# An antibody Fv against the sulfur reduction protein DsrE

The starting design was an antibody Fv modelled against a largely helical face of the sulfur reduction protein DsrE from Acholeplasmataceae. All structures and binding effects described here were predicted by computation, and none was measured in a laboratory.

Target sequence: MKVLFHIDEISKWSLLSANIKNILKENPSLSVSVVANAEAVDLFATQISLEKNVTYFVCNNALTSRKIDKTKLVSNIEITPSGVYKILLLQEEGYKYIKP

Starting design: VH: QVQLVQSGAEVKKPGSSVKVSCKASGGSFSSNFVSWVRQAPGQGLEWMGWIHIIAGGANYAQKFQGRVIITADESSNTAYMELNSLKSEDTAVYYCAKEVFIKDSDGKRDYIHGFDIWGQGTMVTVSS VL: DIVLTQTPLSLPVSLGDQASISCRSSQSLLYYNGDNYLHWYLQKPGQSPKLLIYKASNRASGVPDRFSGSGSGTDFTLKISRVEAEDLGVYFCSQDVLRFSATFGAGTKLELK

Computed backbone of the complex, before any changes:
């Protein structure tokens, strides 16, 4: 079973992290992905802690429009050209969409 | 209307440390980024680093990497800048400052345009 | 780092004069969106810096229209059409083409002759 979390507001970071922990407690075998766009991409220019075994996609369009230096992004993320399009592609792959 | 209020002036000996506080209020969580900028007497401004007060992540200018520690206390909406191994060259006014976002006409896009909101400054004097 | 060079470093004026301050950048400040991320600040004695002009030519809120900014790429100018006593102080240019990587010019002191 596959789940996709969408974050576009910085203020939702703590809730997102809690939701991921809780859902993995219910089912440890879940495939979990996160797509970040809009203002939430700013978080990834800081030294935030990422959840283990979770794939983080960060929208390049948002990074560019927000003037983020991509060389200063936290490790273990993937840059995707368009966050919205990645959400679409992941849903076509069978991911269930959750926005916290 | 975000306001930035800093701790008072300090006099320090070489080799010691200083920790300056900056309390931010009146902004949304997404606008609570705080930068630290210093100004030596009669000199220009020098950016040191920044932190998101709620998320707690920081980044530093290369010159200060390893000597400066920027932290935040989410419960008090306060950022701190600690500068270690002080030298006389560290004598300066230390400012906290914040970028201002202007939304476009539909309220969607944030435009970032320098530091519009500054703390009052904290004079740190390093002398024997 | 992007270096900003201001000229002149000192600008003696009489009240009512026109004043012009230059800022040159070691790299282009023009971003892909067509904006120049060059800003101007005024610091009066004993005060924190105040933002005057953002993105090369936009006046910040409450800034009189006697202040104007111009330029693109690497060469920028701040003009004051008629200097008033309240305009005296040190003017800084600043860039933040990439966020959280700001640099500042050395400043230009606007002072009475």
């Amino acid at each position: 079973m596959k789940v996709l979390f969408h974050i576009d507001e910085i203020s939702k970071w703590s809730l997102l992290s809690a939701n991921i922990k809780n859902i993995l407690k219910e089912n440890p075998s879940l495939s979990v992905s996160v797509v970040a766009n809009a203002e939430a991409v700013d978080l990834f220019a800081t030294q935030i802690s990422l959840e283990k075994n979770v794939t983080y996609f960060v929208c390049n369009n948002a990074l560019t429009s927000r003037k983020i230096d991509k060389t200063k992004l936290v490790s273990n993320i993937e840059i995707t050209p368009s966050g919205v399009y990645k959400i679409l592609l992941l849903q076509e792959e069978g991911y269930k969409y959750i926005k916290p | 209307q975000v306001q930035l209020v800093q701790s008072g002036a300090e006099v320090k000996k070489p080799g010691s440390s200083v920790k300056v506080s900056c309390k931010a209020s009146g902004g949304s969580f997404s606008s609570n980024f705080v930068s630290w900028v210093r100004q030596a007497p009669g000199q220009g401004l020098e950016w040191m680093g920044w932190i998101h007060i709620i998320a707690g992540g920081a980044n530093y200018a290369q010159k200060f990497q390893g000597r400066v520690i920027i932290t935040a206390d989410e419960s008090s909406n306060t950022a701190y800048m600690e500068l270690n191994s002080l030298k006389s060259e560290d004598t300066a006014v230390y400012y906290c400052a914040k970028e201002v976002f202007i939304k476009d006409s539909d309220g969607k896009r944030d435009y970032i345009h320098g530091f519009d909101i500054w703390g009052q400054g904290t004079m740190v004097t390093v002398s024997s | 780092d992007i270096v900003l060079t201001q000229t002149p470093l000192s600008l003696p004026v009489s009240l009512g004069d026109q004043a012009s301050i230059s800022c040159r950048s070691s790299q282009s400040l023009l971003y892909y969106n067509g904006d120049n991320y060059l800003h101007w600040y005024l610091q009066k004695p004993g005060q924190s810096p105040k933002l005057l002009i953002y993105k090369a030519s936009n006046r910040a809120s409450g800034v009189p229209d006697r202040f104007s900014g111009s330029g693109s790429g690497t060469d920028f100018t701040l003009k004051i059409s008629r200097v008033e006593a309240e305009d005296l102080g040190v003017y800084f240019c600043s860039q933040d083409v990439l966020r959280f990587s700001a640099t500042f010019g050395a400043g230009t002191k606007l002072e009475l002759k």

Numbering runs sequentially along each chain, and antibody residues are marked heavy or light. Heavy Phe33, Trp50 and His52 together covered target Ile10, Asp42, Ala45 and Thr46, while heavy Asp110 paired with target Arg66. The light chain lay along target Thr64 to Asp69, with salt bridges from light Asp96 to target Lys67 and from light Arg99 to target Asp42. Each mutant was made from, and compared with, the best design so far, called the working design.

## 1. Heavy His52Ile + Asp110Leu + Ile112Leu

Heavy His52Ile + Asp110Leu + Ile112Leu far outperformed the start in silico and became the working design. In CDR-H2, the histidine had rested on target Ile10, whereas the isoleucine settled against target Asp42, Leu43 and Thr46. Nearby, heavy Ile54 gained contact with target Ser11.

In CDR-H3, heavy Leu110 gave up the salt bridge to target Arg66 but removed a negative charge from beside target Glu39. Heavy Leu112 lost its predecessor's faint contacts. Better nonpolar packing and less repulsion may both have helped, though no swap was tested alone.

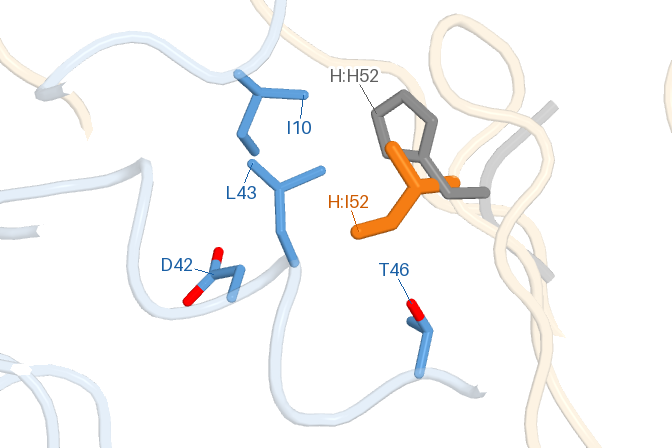
Heavy His52Ile, with the old side chain in gray, the new one in orange, and target Ile10, Asp42, Leu43 and Thr46 in blue. Only one of the repeated predictions is pictured each time, with dashes for its possible hydrogen bonds; only those that persist from model to model count as bonds in the text.

## 2. Heavy Ser30Asn + Ser31Thr + Tyr111Phe

Heavy Ser30Asn + Ser31Thr + Tyr111Phe ranked level with the working design and was not kept. Heavy position 30 stayed off the target, position 31 lost contact with target Ile10, and the new phenylalanine grazed target Lys67. Heavy Arg109 gained a salt bridge to target Glu39, so gains and losses may have cancelled.

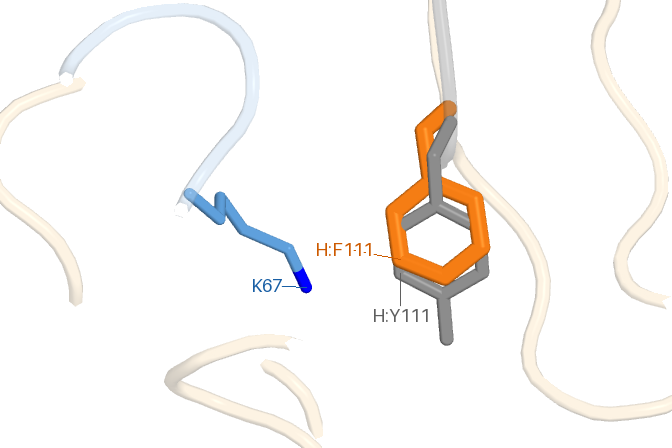
Heavy Tyr111Phe beside target Lys67.

## 3. Light Tyr37Ala

Light Tyr37Ala was expected to reduce affinity and was dropped. The CDR-L1 tyrosine had lain against target Lys67, which alanine did not reach. Light Asp96 also lost its salt bridge and backbone hydrogen bond to that lysine, suggesting that the ring held the flexible lysine in place for its polar partner.

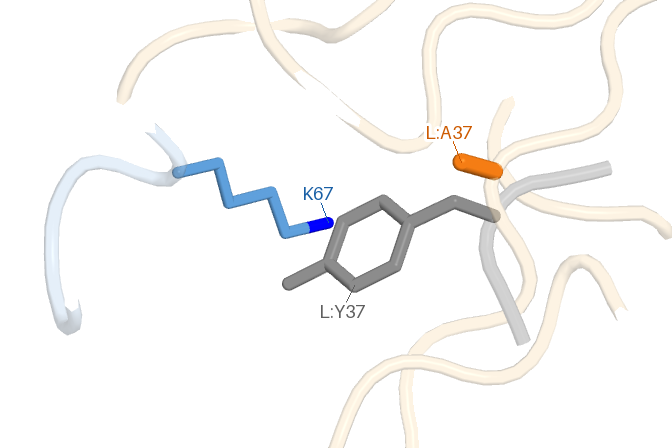
Light Tyr37Ala with target Lys67.

## 4. Light Leu98Asn

The light Leu98Asn mutant scored below the working design and was set aside. Both side chains met target Asp69 from CDR-L3, and heavy Arg109 even gained packing and a salt bridge with target Glu39. The contacts did not explain the decline.

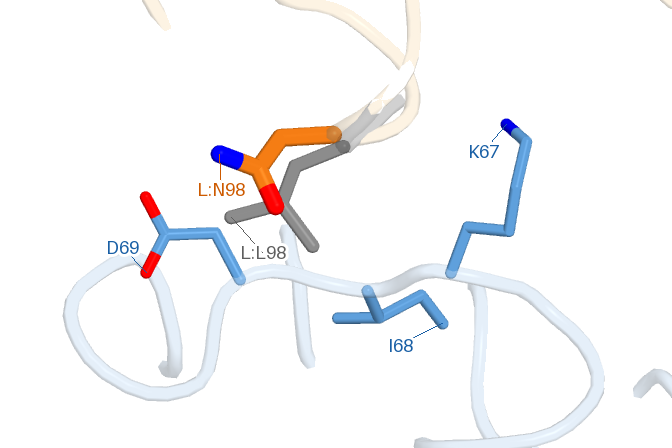
Light Leu98Asn near target Lys67, Ile68 and Asp69.

## 5. Heavy Phe101Tyr

Heavy Phe101Tyr left predicted binding about the same, and the working design stood. The CDR-H3 phenylalanine had only brushed target Arg66, and tyrosine made no lasting contact, so the added hydroxyl apparently found no use at the interface.

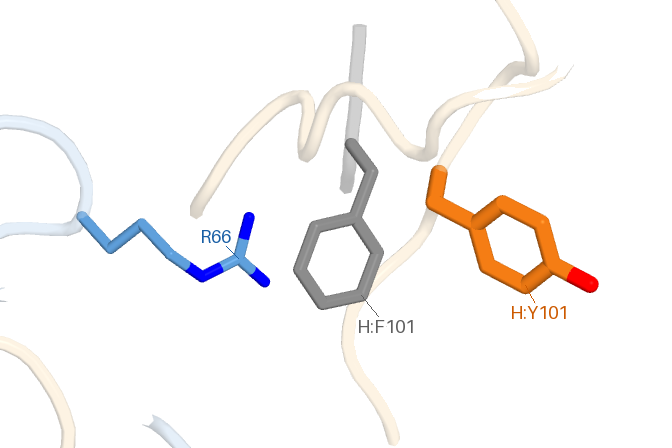
Heavy Phe101Tyr with target Arg66.

## 6. Heavy Phe33Ile

Heavy Phe33Ile ranked better and was carried forward. Although this CDR-H1 ring had met the target in the starting design, it no longer did so consistently in the working design. Isoleucine made light contact with target Ile10 and Asp42. The smaller, branched side chain may have fitted better alongside heavy Ile52, but such faint contacts offered only a partial explanation.

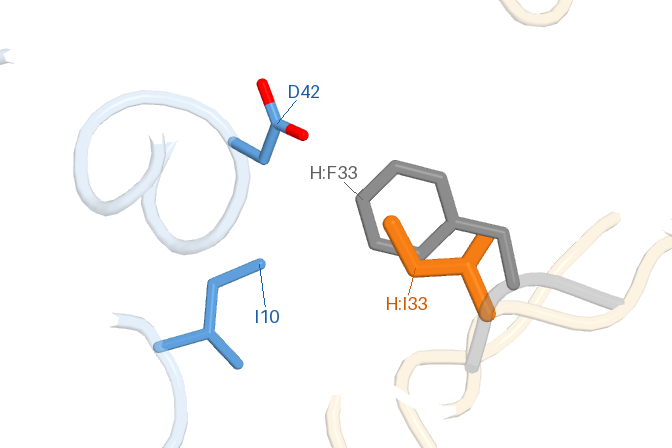
Heavy Phe33Ile beside target Ile10 and Asp42.

## 7. Light Ala60Phe

With light Ala60Phe, the mutant scored about even with the working design and was not retained. Neither residue engaged the target from this CDR-L2 position, which probably explained why the extra bulk mattered little.

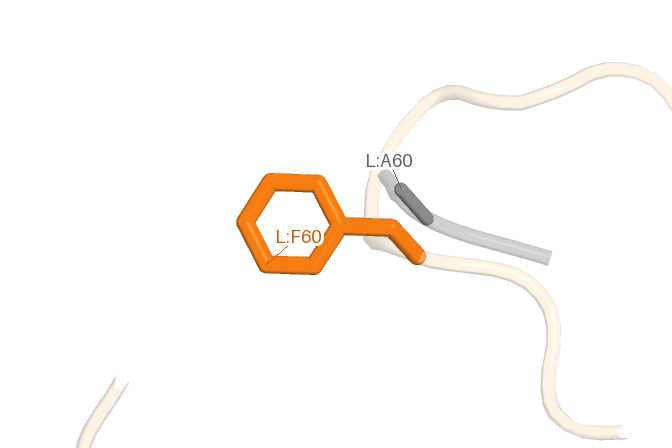
Light Ala60Phe, with no target residue close enough to be drawn.

## 8. Heavy Ile52Asn + heavy Phe115Leu + light Ser101Thr

Heavy Ile52Asn + heavy Phe115Leu + light Ser101Thr severely underperformed in silico and was discarded. The mutant could not be placed reliably on the target, so its contacts were unknown. Beforehand, heavy Ile52 had covered target Asp42, Leu43 and Thr46, heavy Phe115 had made no stable contact, and light Ser101 had skimmed target Lys72. A polar amide in the isoleucine's packing site was a plausible cause, though the other swaps could have contributed.

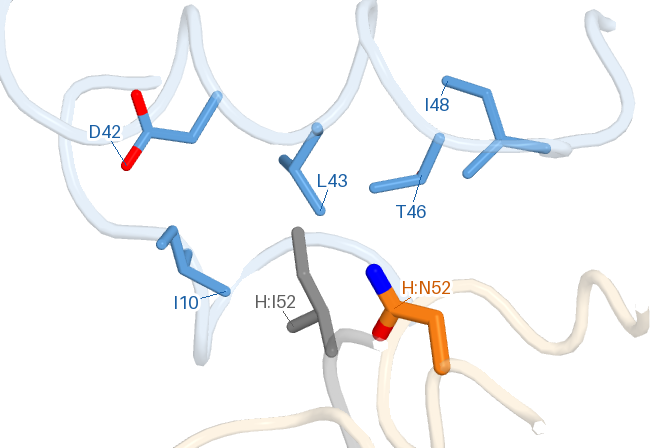
Heavy Ile52Asn with target Ile10, Asp42, Leu43, Thr46 and Ile48.

## 9. Light Phe100His

Light Phe100His gave a poorer predicted binder, so phenylalanine stayed. Its ring had pressed against target Ile68 from CDR-L3, whereas histidine made only glancing contacts with target Ala45, Ile68, Asp69 and Lys72. The smaller, more polar ring was probably a weaker match for the target's aliphatic side chain.

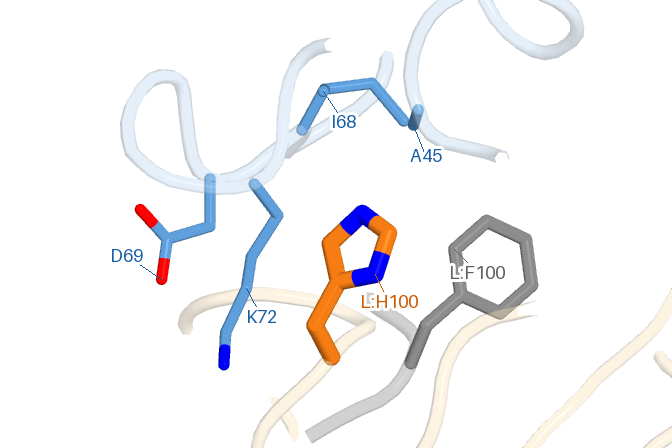
Light Phe100His among target Ala45, Ile68, Asp69 and Lys72.

## 10. Heavy Ile54Val + heavy Leu112Tyr + light Ser101Thr

Heavy Ile54Val + heavy Leu112Tyr + light Ser101Thr ranked about the same and was not adopted. Valine preserved the contact with target Ser11 and added target Ile10. Tyrosine lost the leucine's slight touch on target Lys67, and threonine remained marginal, near target Asp69 and Lys72. Its tolerance here made light Ser101Thr a less likely cause of the decline in mutant 8.

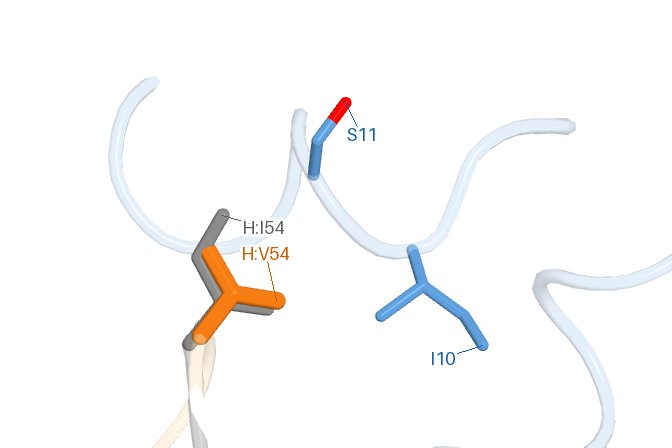
Heavy Ile54Val beside target Ile10 and Ser11.

## 11. Light Arg99Phe

Light Arg99Phe was expected to reduce affinity sharply and was rejected. Phenylalanine kept the main-chain hydrogen bond with target Lys67 and lay against target Asp42 and Ile68, but it could not replace the salt bridge to Asp42. That charge pair appeared to be worth more than the new packing, even though the arginine sat near the positive target Arg66.

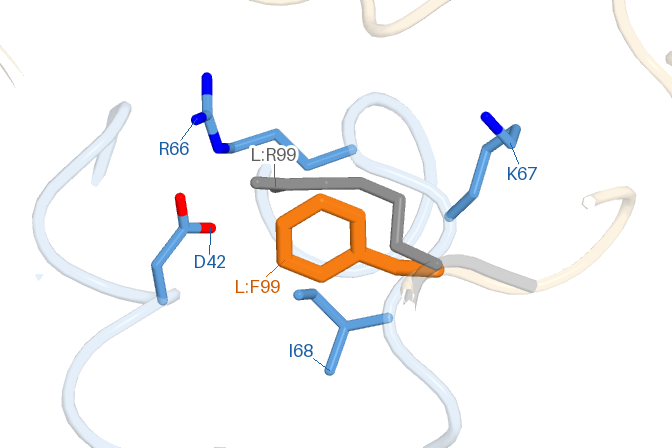
Light Arg99Phe with target Asp42, Arg66, Lys67 and Ile68.

## 12. Heavy Phe29Asp

The heavy Phe29Asp mutant scored above the working design and replaced it. Neither side chain made a persistent target contact from CDR-H1, so the contacts left the gain unexplained. An indirect effect on loop shape or overall charge was possible.

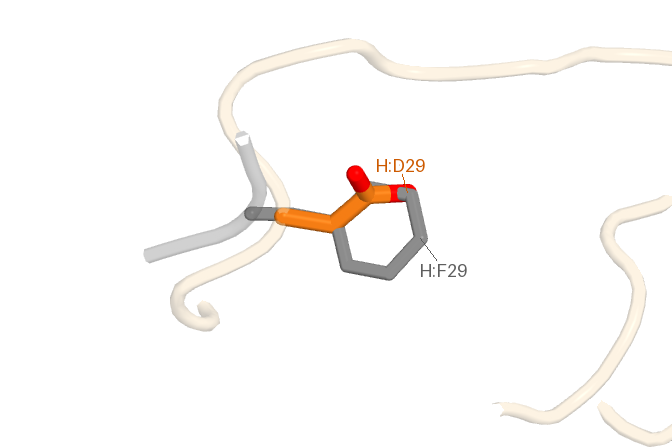
Heavy Phe29Asp, with no target residue near enough to show.

## 13. Heavy Ile54His

Heavy Ile54His ranked far worse and was not kept. Isoleucine had sat against target Ser11, while histidine only grazed target Ser11 and Ser14, and heavy Ser31 lost its contact with target Ile10. Given the earlier tolerance of valine, this site seemed to prefer a branched aliphatic group to a flat, polar ring.

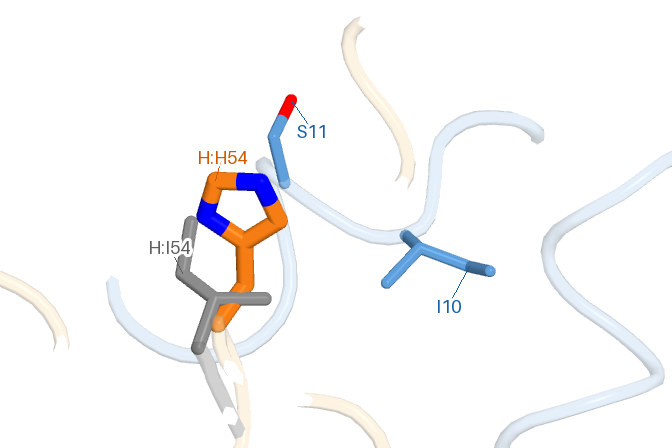
Heavy Ile54His near target Ile10 and Ser11.

## 14. Heavy Gly57Thr + heavy Tyr111Trp + light Tyr37Leu

Heavy Gly57Thr + heavy Tyr111Trp + light Tyr37Leu produced a much poorer predicted binder and was dropped. Where the CDR-H2 glycine had made only slight contact, threonine hydrogen-bonded to target Thr46 and leaned on target Gln47 and Ile48. Tryptophan lost a faint contact with target Arg66, and light Leu37 still met target Lys67.

Elsewhere, heavy Ser31 came away from target Ile10, and heavy Ala55 from target Trp13. These losses may have outweighed the local gains, but no single swap could be blamed.

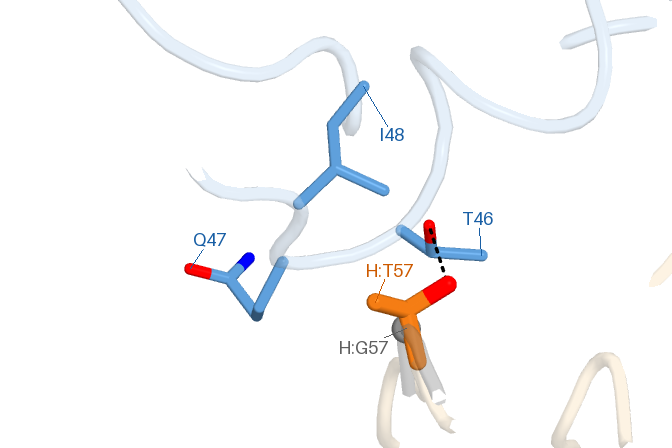
Heavy Gly57Thr beside target Thr46, Gln47 and Ile48.

## 15. Light Tyr32Thr

Light Tyr32Thr performed on a par with the working design in silico and was not carried forward. Contact between this CDR-L1 position and target Thr64 thinned, and heavy Ser31 again lost target Ile10. Neither contact therefore seemed essential.

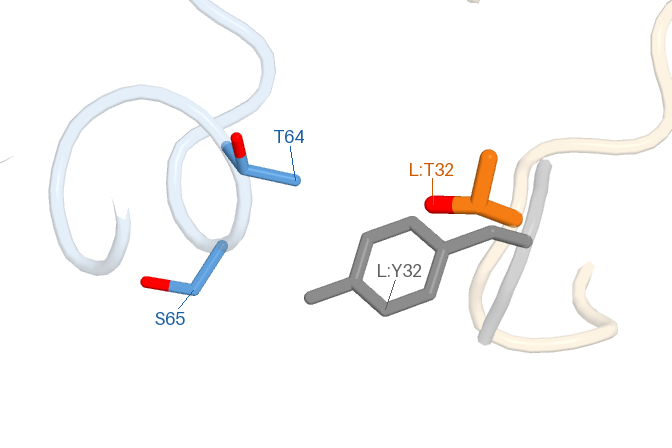
Light Tyr32Thr with target Thr64 and Ser65.

## 16. Light Arg99Gly

Light Arg99Gly scored far below the working design, which remained unchanged. The main-chain hydrogen bond with target Lys67 survived, but the packing against that lysine and the salt bridge to target Asp42 vanished. Light Asp96 also lost its salt bridge to target Lys67, and a new hydrogen bond from heavy Glu74 to target Ser14 evidently did not compensate. Both a bulky and a minimal replacement had now fared badly, pointing to the arginine's charge pairing as the likely need.

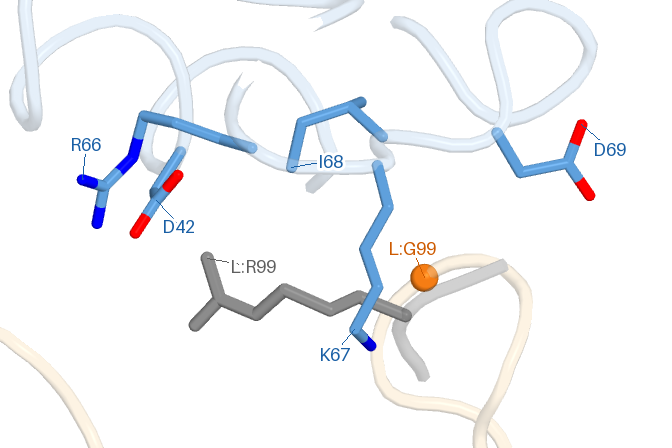
Light Arg99Gly with target Asp42, Arg66, Lys67, Ile68 and Asp69.

## The final design and what the predictions favored

The best design was mutant 12, carrying heavy Phe29Asp + Phe33Ile + His52Ile + Asp110Leu + Ile112Leu with an unchanged light chain. It ranked far better than the start, and its interface was predicted with confidence.

Final design: VH: QVQLVQSGAEVKKPGSSVKVSCKASGGSDSSNIVSWVRQAPGQGLEWMGWIIIIAGGANYAQKFQGRVIITADESSNTAYMELNSLKSEDTAVYYCAKEVFIKDSDGKRLYLHGFDIWGQGTMVTVSS VL: DIVLTQTPLSLPVSLGDQASISCRSSQSLLYYNGDNYLHWYLQKPGQSPKLLIYKASNRASGVPDRFSGSGSGTDFTLKISRVEAEDLGVYFCSQDVLRFSATFGAGTKLELK

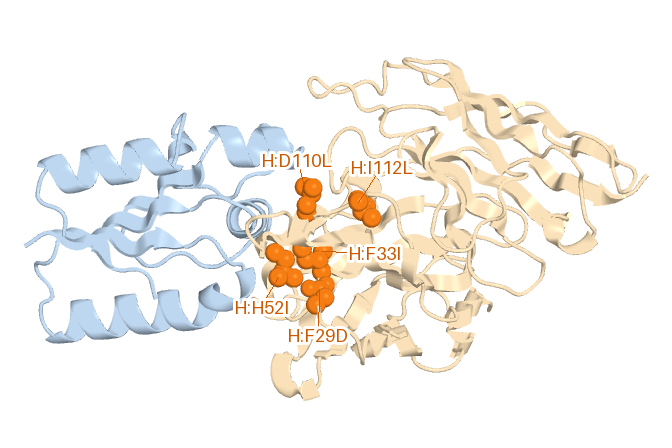
The final complex, with the target in pale blue, the binder in pale orange and the side chains that differ from the start as orange spheres.

On the light chain, the predictions favored charge pairs flanked by packing. Light Arg99 paired with target Asp42, and light Asp96 with target Lys67, apparently supported by the ring of light Tyr37. Light Phe100 gave target Ile68 a nonpolar partner, and leucine was preferred to asparagine at light position 98.

On the heavy chain, they favored branched aliphatic side chains: isoleucine at 33, and isoleucine or perhaps valine at 54, near target Ile10 and Ser11. Heavy Ile52, against target Asp42, Leu43 and Thr46, was favored as part of a set with leucines at heavy 110 and 112, which also removed an acid from beside target Glu39. Heavy Asp29 helped without a direct contact. In the final model, heavy Lys108 and Arg109 formed salt bridges with target Asp8 and Glu39, respectively, although neither position was varied.

The predictions argued against removing the charge of light Arg99, cutting light Tyr37 back to alanine, and placing polar side chains at light 100, heavy 54 and probably heavy 52.